# Reading a minibinder interface on a DUF4288 protein

A phenylalanine on one of the target's strands sits at the heart of this site, with both contacting helices of the binder resting against it. The target is a DUF4288 domain-containing protein from Xanthomonadales, and the minibinder has 91 residues.

Target sequence: MNNFIFHTYMVGRYYPEREDVWEENIRIYKAVSLEAARSRAMVDATADEIVYQTADGYELSWKVYSISLIKELIDDALDGVEVFSRSLLNNEAKSLQRKIEP

Starting binder: MFEGYSEALRERLEELYEEFEENVRKLDRIAEENGWSRELYEELVALNAEYFYLGVKVVVELEGEEFDEEKMAEILEEEVAEYVEEFFSRQ

Here is the predicted structure of the unmutated complex.
Amino acid sequence: MNNFIFHTYMVGRYYPEREDVWEENIRIYKAVSLEAARSRAMVDATADEIVYQTADGYELSWKVYSISLIKELIDDALDGVEVFSRSLLNNEAKSLQRKIEP
Amino acid sequence: MFEGYSEALRERLEELYEEFEENVRKLDRIAEENGWSRELYEELVALNAEYFYLGVKVVVELEGEEFDEEKMAEILEEEVAEYVEEFFSRQ
């Protein structure tokens, strides 16, 4: 089995509308194939989706925006382990996405 | 590392740095619990540093300020090496 490192963007959208907020993370998956690892990454990201009311009266809805393979590791690592996370402002996330995506 | 930038820019950059430090502390716990090799630990610390570098670059450029790529890369290469040495000196 190989280890697969996945990057996930989550986007938080408000109702009534206000500027989007973002979260990102990196997780490692031990799996028999890239397809199996991607499926597990999507399951975990979907499990992170949540809707709640903010203290100032907005509804905030967190949804999966994208999942991307970063690399495959040869050495063993913990399955499902989050090795990076970061909150971003909307313009920061948009700029980072442009630099990574063609 | 952020001298010369406006107070608001420095505050945002310090938040990114604090998240980077917390991510490394998380890696230390995982690496210790699982007996990670030096090579694996260094690779994942370097990955964290790469994402921090990109975050800082984007934030600085969004403010219209100059981002010194060579200086930041040099600082982070030194920090990665220090993290690796410090972690394995404790083993």

Every structure and outcome here is a computed prediction, untested by experiment. Each step mutates the baseline, the best binder so far, and mutations carry forward only when they improve on it.

## Along the target's strands

Q: Up, down or flat: where does proline in place of Leu44 send predicted binding?

A: Down. Leu44, in binder helix 2, packs against the target's Ile28, and the mutant has no reliable bound pose. Proline probably disrupts the helix as well as removing a greasy contact.

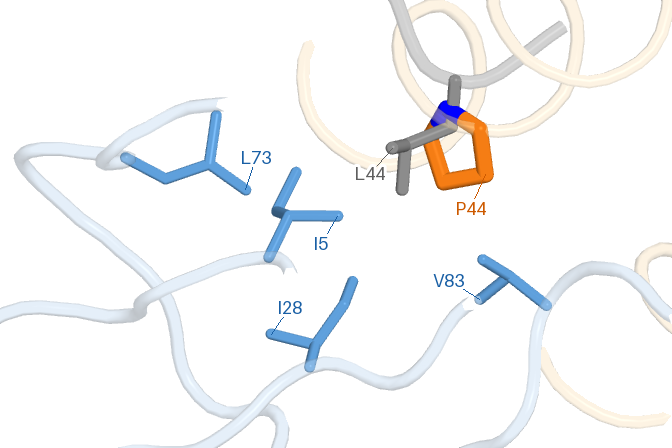
Proline in place of Leu44 near target Ile5, Ile28, Leu73 and Val83, with the old side chain gray, the new orange and target residues blue. Only one of the repeated predictions is pictured each time, with dashes for its possible hydrogen bonds; some don't hold up in repeat predictions, and the text doesn't count them.

Q: How do glutamine in place of Glu19 and lysine in place of Glu79 alter modelled recognition?

A: It improves greatly, and both mutations join the baseline. In helix 1, Gln19 keeps glutamate's packing against target Arg86. The hydrogen bond to the target's Ser87 backbone is missing here, though later models show it. Position 79, in helix 3, makes no steady contact. The contacts don't explain the gain, and neither mutation can claim it alone.

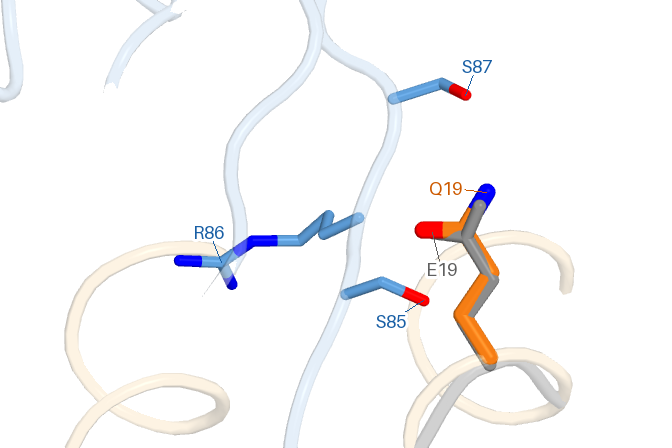
Glutamine in place of Glu19, beside target Ser85, Arg86 and Ser87.

Q: Would serine in place of Trp36 mature predicted affinity?

A: No, it erodes it. From a binder loop, Trp36 leans on target Leu78. Serine loses that contact, probably being too small and polar to cover the leucine.

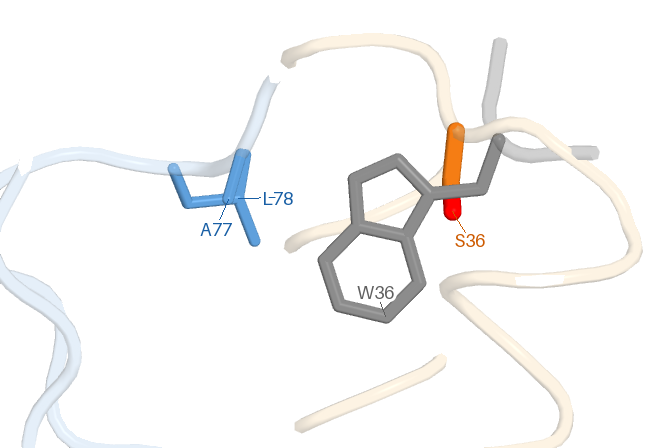
Serine in place of Trp36, near target Ala77 and Leu78.

Q: Are valine in place of Asn23 and tyrosine in place of Lys57 tolerated?

A: No, predicted affinity falls sharply. Val23 still touches the target's central Phe84 but cannot make asparagine's hydrogen bond to the Ser85 backbone. Tyr57 packs on target Lys99, as the lysine does. The lost bond is a plausible cause, though the mutations aren't separated.

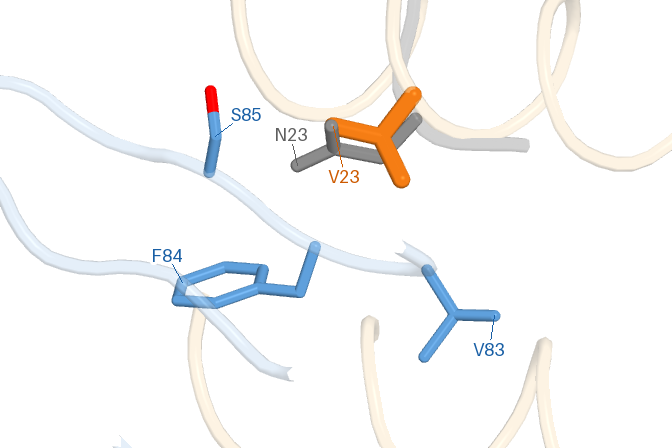
Valine in place of Asn23, beside target Val83, Phe84 and Ser85.

## Around Glu92 and the binder's loops

Q: How is modelled binding affected by histidine in place of both Arg12 and Val59?

A: Very negatively. Arg12 in helix 1 forms a salt bridge with target Glu92 and a hydrogen bond to the Ser87 backbone, while Val59 in helix 2 packs on that same glutamate. With two histidines, no convincing pose emerges, and either could be responsible.

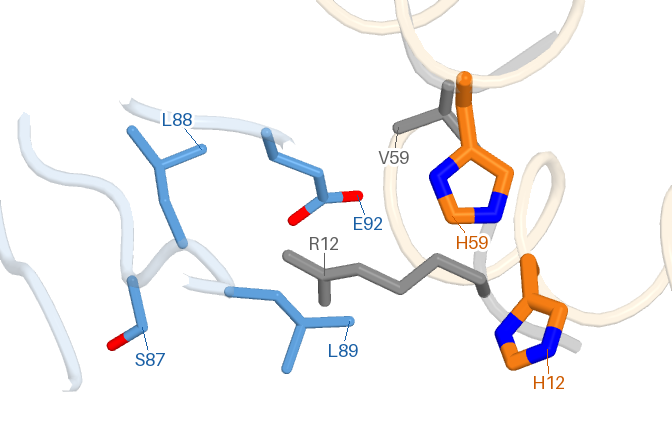
Histidine in place of Arg12 and Val59, near target Ser87, Leu88, Leu89 and Glu92.

Q: Does asparagine in place of Gly35 move predicted binding up, down or nowhere?

A: Up, and Asn35 enters the baseline. Neither residue steadily touches the target, and binder Lys57 actually loses contact with target Lys99. An effect on the binder's own loop is possible, but the contacts offer no explanation.

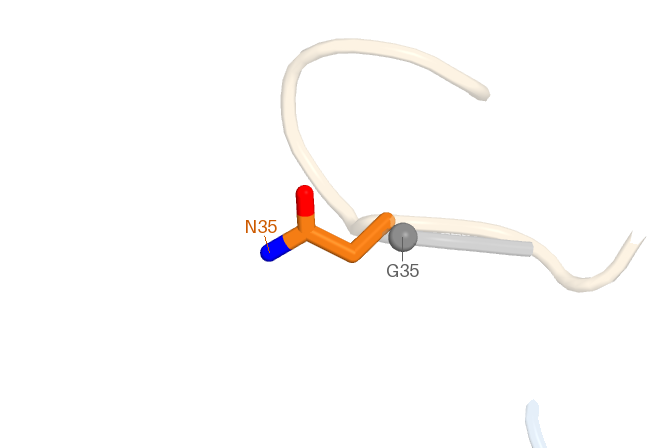
Asparagine in place of Gly35, with no target residue close enough to draw.

Q: What do phenylalanine in place of Leu16 and histidine in place of Glu63 do to modelled recognition?

A: It is essentially unchanged. Leu16 in helix 1 only grazes target Arg86, whereas the larger ring packs on Arg86 and Leu88. Meanwhile, binder Gln19 loses its bond to target Ser87, perhaps offsetting that gain. Position 63 has no steady partner either way.

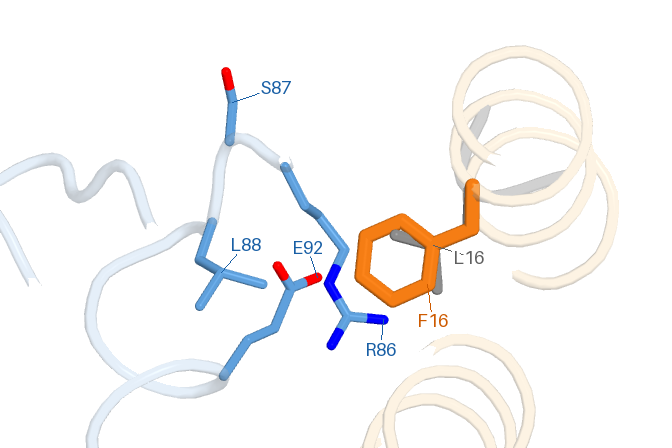
Phenylalanine in place of Leu16, near target Arg86, Ser87, Leu88 and Glu92.

## The margins of the interface

Q: Is alanine in place of Leu40 expected to mature affinity?

A: No, it stays about flat. Early in helix 2, Leu40 rests on target Ala77, and alanine touches Asp75 instead. A large side chain seems dispensable here.

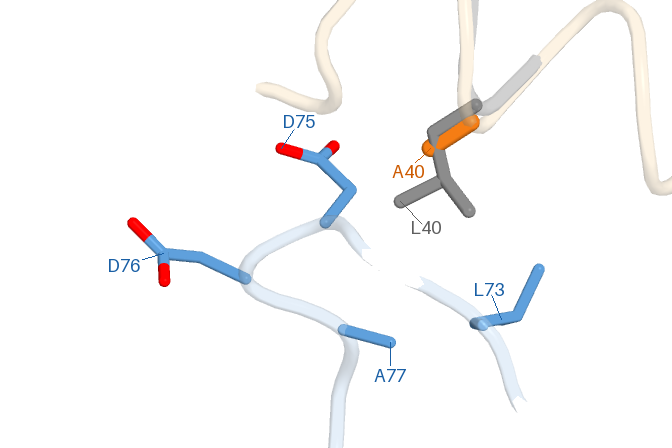
Alanine in place of Leu40, near target Leu73, Asp75, Asp76 and Ala77.

Q: Can the binder take glutamine in place of Gly4 and lysine in place of Glu39 without cost?

A: No, predicted affinity drops. Neither the loop position 4 nor position 39 in helix 2 holds a steady target contact, before or after, so the cause is unclear.

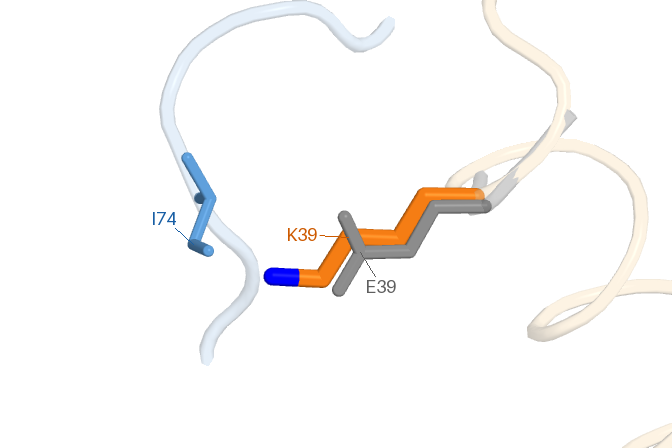
Lysine in place of Glu39, near target Ile74.

Q: How does modelled binding respond to lysine in place of Glu39 alone?

A: Negatively, so this mutation could account for the previous result. Lys39 still has no partner, but one turn away, binder Glu43 stops packing on target Leu73. The charge reversal may act indirectly.

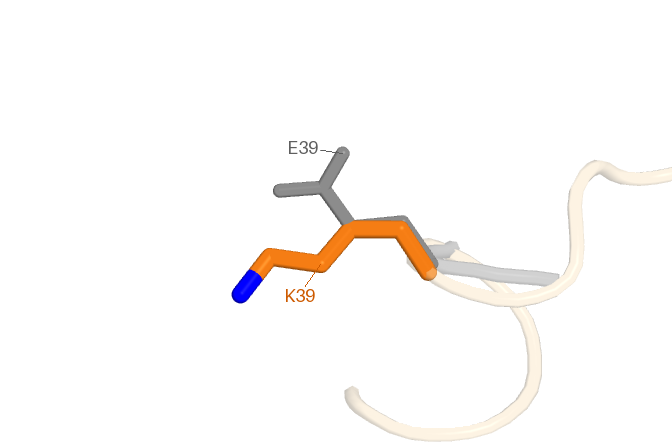
Lysine in place of Glu39, with no target residue within drawing range.

Q: Up, down or flat for phenylalanine in place of Leu16 with glutamate in place of Ile75?

A: Flat, the model predicts. Phe16 again packs on target Arg86 and Leu88, and binder Gln19 again gives up its hydrogen bond. Binder position 75, in helix 3, stays out of steady contact.

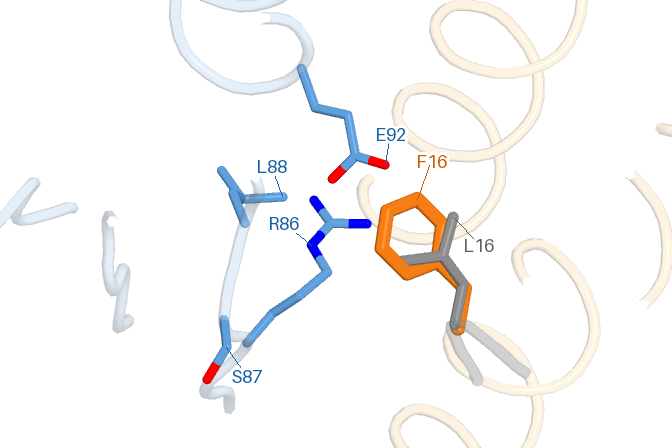
Phenylalanine in place of Leu16, with target Arg86, Ser87, Leu88 and Glu92.

Q: How does phenylalanine in place of Tyr53 alter predicted recognition?

A: It stays about the same. This helix 2 position has no lasting target contact with either ring, so the hydroxyl appears expendable.

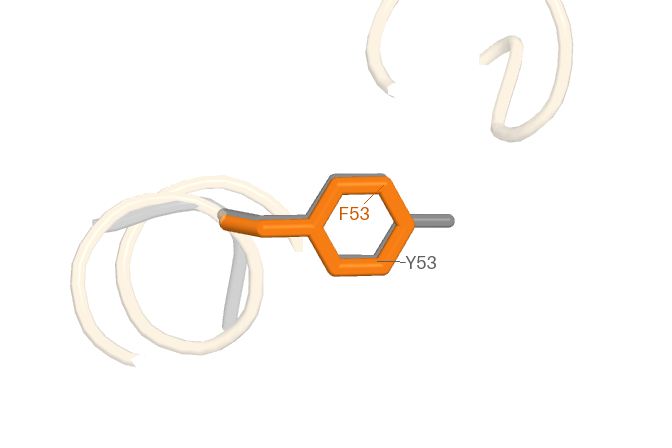
Phenylalanine in place of Tyr53, with no target residue near enough to show.

## The target's helix and neighbouring strand

Q: Would lysine in place of Leu40 and aspartate in place of Val58 mature modelled affinity?

A: No, they erode it badly. Lys40 only brushes the target's Asp75, Asp76 and Ala77. Val58 nestles against Glu92, Ser95, Leu96 and Lys99 on the target's helix. Asp58 keeps Leu96, hydrogen-bonds to Ser95 and forms a salt bridge with Lys99, but loses Glu92. Burying a charge may cost more than those bonds repay, though Lys40 could share the blame.

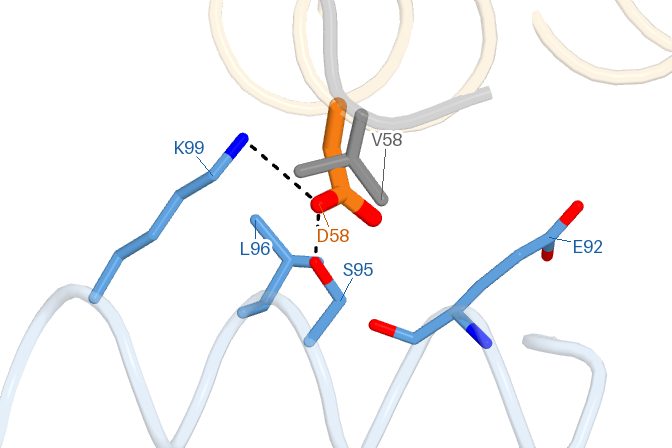
Aspartate in place of Val58, against target Glu92, Ser95, Leu96 and Lys99.

Q: Is phenylalanine in place of Leu16 tolerated alongside lysine in place of Glu42?

A: Yes, with predicted affinity about level. Phe16 repeats its trade of extra packing for binder Gln19's hydrogen bond. Position 42 in helix 2 makes no steady contact, although neighbouring Glu43 now lies near the target's like-charged Asp75.

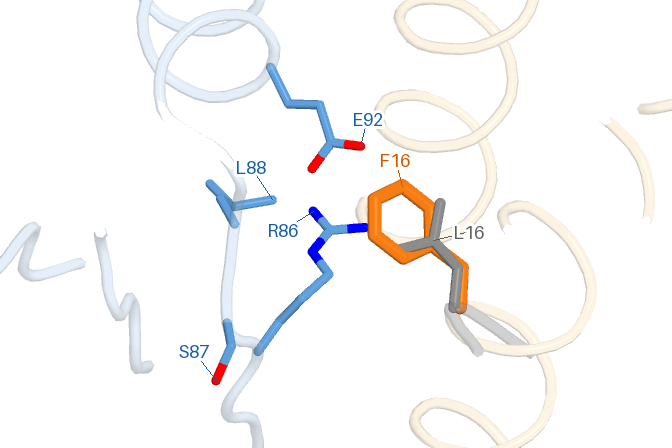
Phenylalanine in place of Leu16, alongside target Arg86, Ser87, Leu88 and Glu92.

Q: How is predicted binding affected by isoleucine in place of Arg12 and glutamate in place of Phe52?

A: Very negatively. Ile12 loses arginine's links to target Ser87 and Glu92, and binder Gln19 lets go of Arg86 and Ser87. Position 52 only skims target Arg86 in either form. Both variants lacking Arg12 fare poorly, suggesting it is an anchor, but each carries a second mutation.

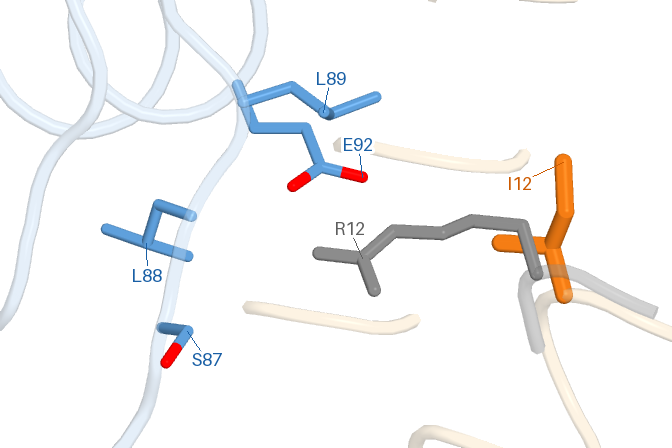
Isoleucine in place of Arg12, near target Ser87, Leu88, Leu89 and Glu92.

Q: Which way does histidine in place of Gln19 move modelled binding?

A: Far down. Glutamine packs on target Arg86 and bonds to the Ser87 backbone, while histidine makes only glancing contact with both. The Phe16 variants lose that bond without a net penalty, so the stiffer ring's poor packing probably matters too.

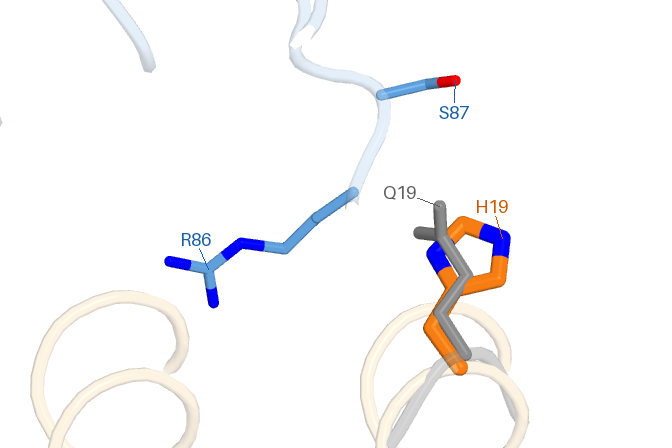
Histidine in place of Gln19, beside target Arg86 and Ser87.

Q: How does proline in place of Ile30 change predicted recognition?

A: It worsens greatly. Pro30 still packs on target Val81, but binder Gln19, further back along helix 1, loses its hydrogen bond. Proline cannot donate a helical backbone hydrogen bond and likely distorts the helix.

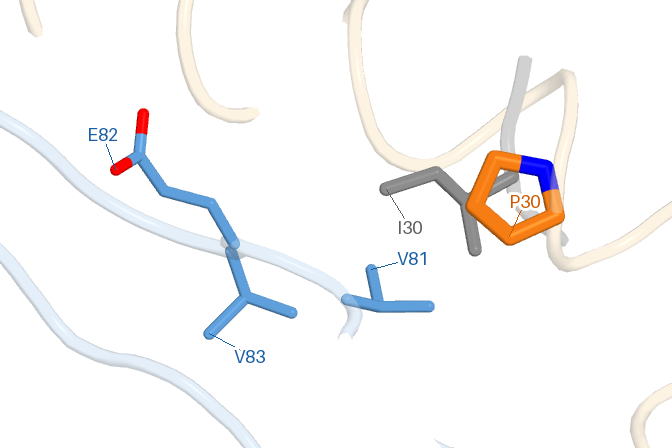
Proline in place of Ile30, near target Val81, Glu82 and Val83.

Q: Does methionine in place of Val58 mature predicted affinity?

A: No, it erodes it severely. Methionine retains target Glu92, Ser95 and Leu96 but loses Lys99, and distant binder Leu40 slips off target Ala77. Together with the aspartate variant, this suggests a spot suited to a compact, nonpolar side chain.

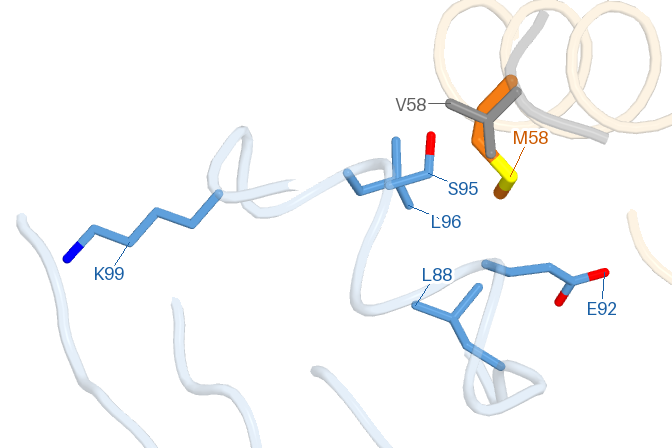
Methionine in place of Val58, among target Leu88, Glu92, Ser95, Leu96 and Lys99.

## What the target wants

The best design carries Gln19, Asn35 and Lys79. It is predicted to bind far better than the start, with a confidently modelled interface.

Final binder: MFEGYSEALRERLEELYEQFEENVRKLDRIAEENNWSRELYEELVALNAEYFYLGVKVVVELEGEEFDEEKMAEILEEKVAEYVEEFFSRQ

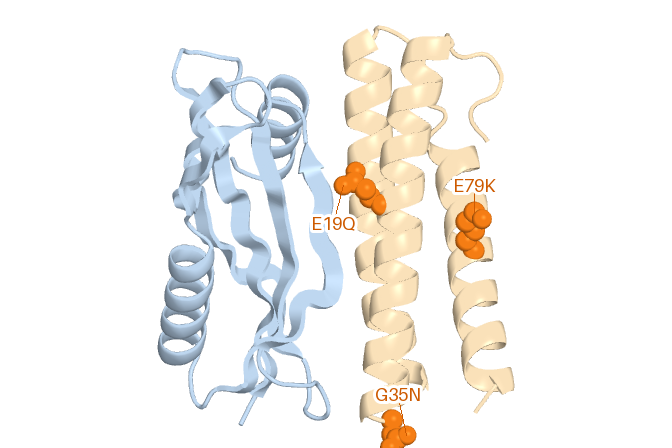
The final complex, with the target pale blue, the binder pale orange and side chains that differ from the start as orange spheres.

The predictions favor polar side chains that reach the target's strand backbone: binder Arg12 and Gln19 at Ser87, and Asn23 at Ser85. Arg12 also supplies a positive charge for target Glu92.

They also favor nonpolar packing, with binder Ile30 on target Val81, Trp36 on Leu78, Leu44 on Ile28 and compact Val58 against the target's helix. Several other contacts persist but are never mutated. Binder Tyr51 and Asn48 meet the central Phe84, and Leu47 covers target Ile5 and Ile26. Binder Lys26, Glu43 and Glu61 form salt bridges with target Glu82, Lys71 and Lys99, respectively.

The binder appears to tolerate phenylalanine at 16 or 53 and alanine at 40. The models argue against proline in the contacting helices, histidine at 19, serine at 36, lysine at 39 and a longer side chain at 58, and probably against a charge there too.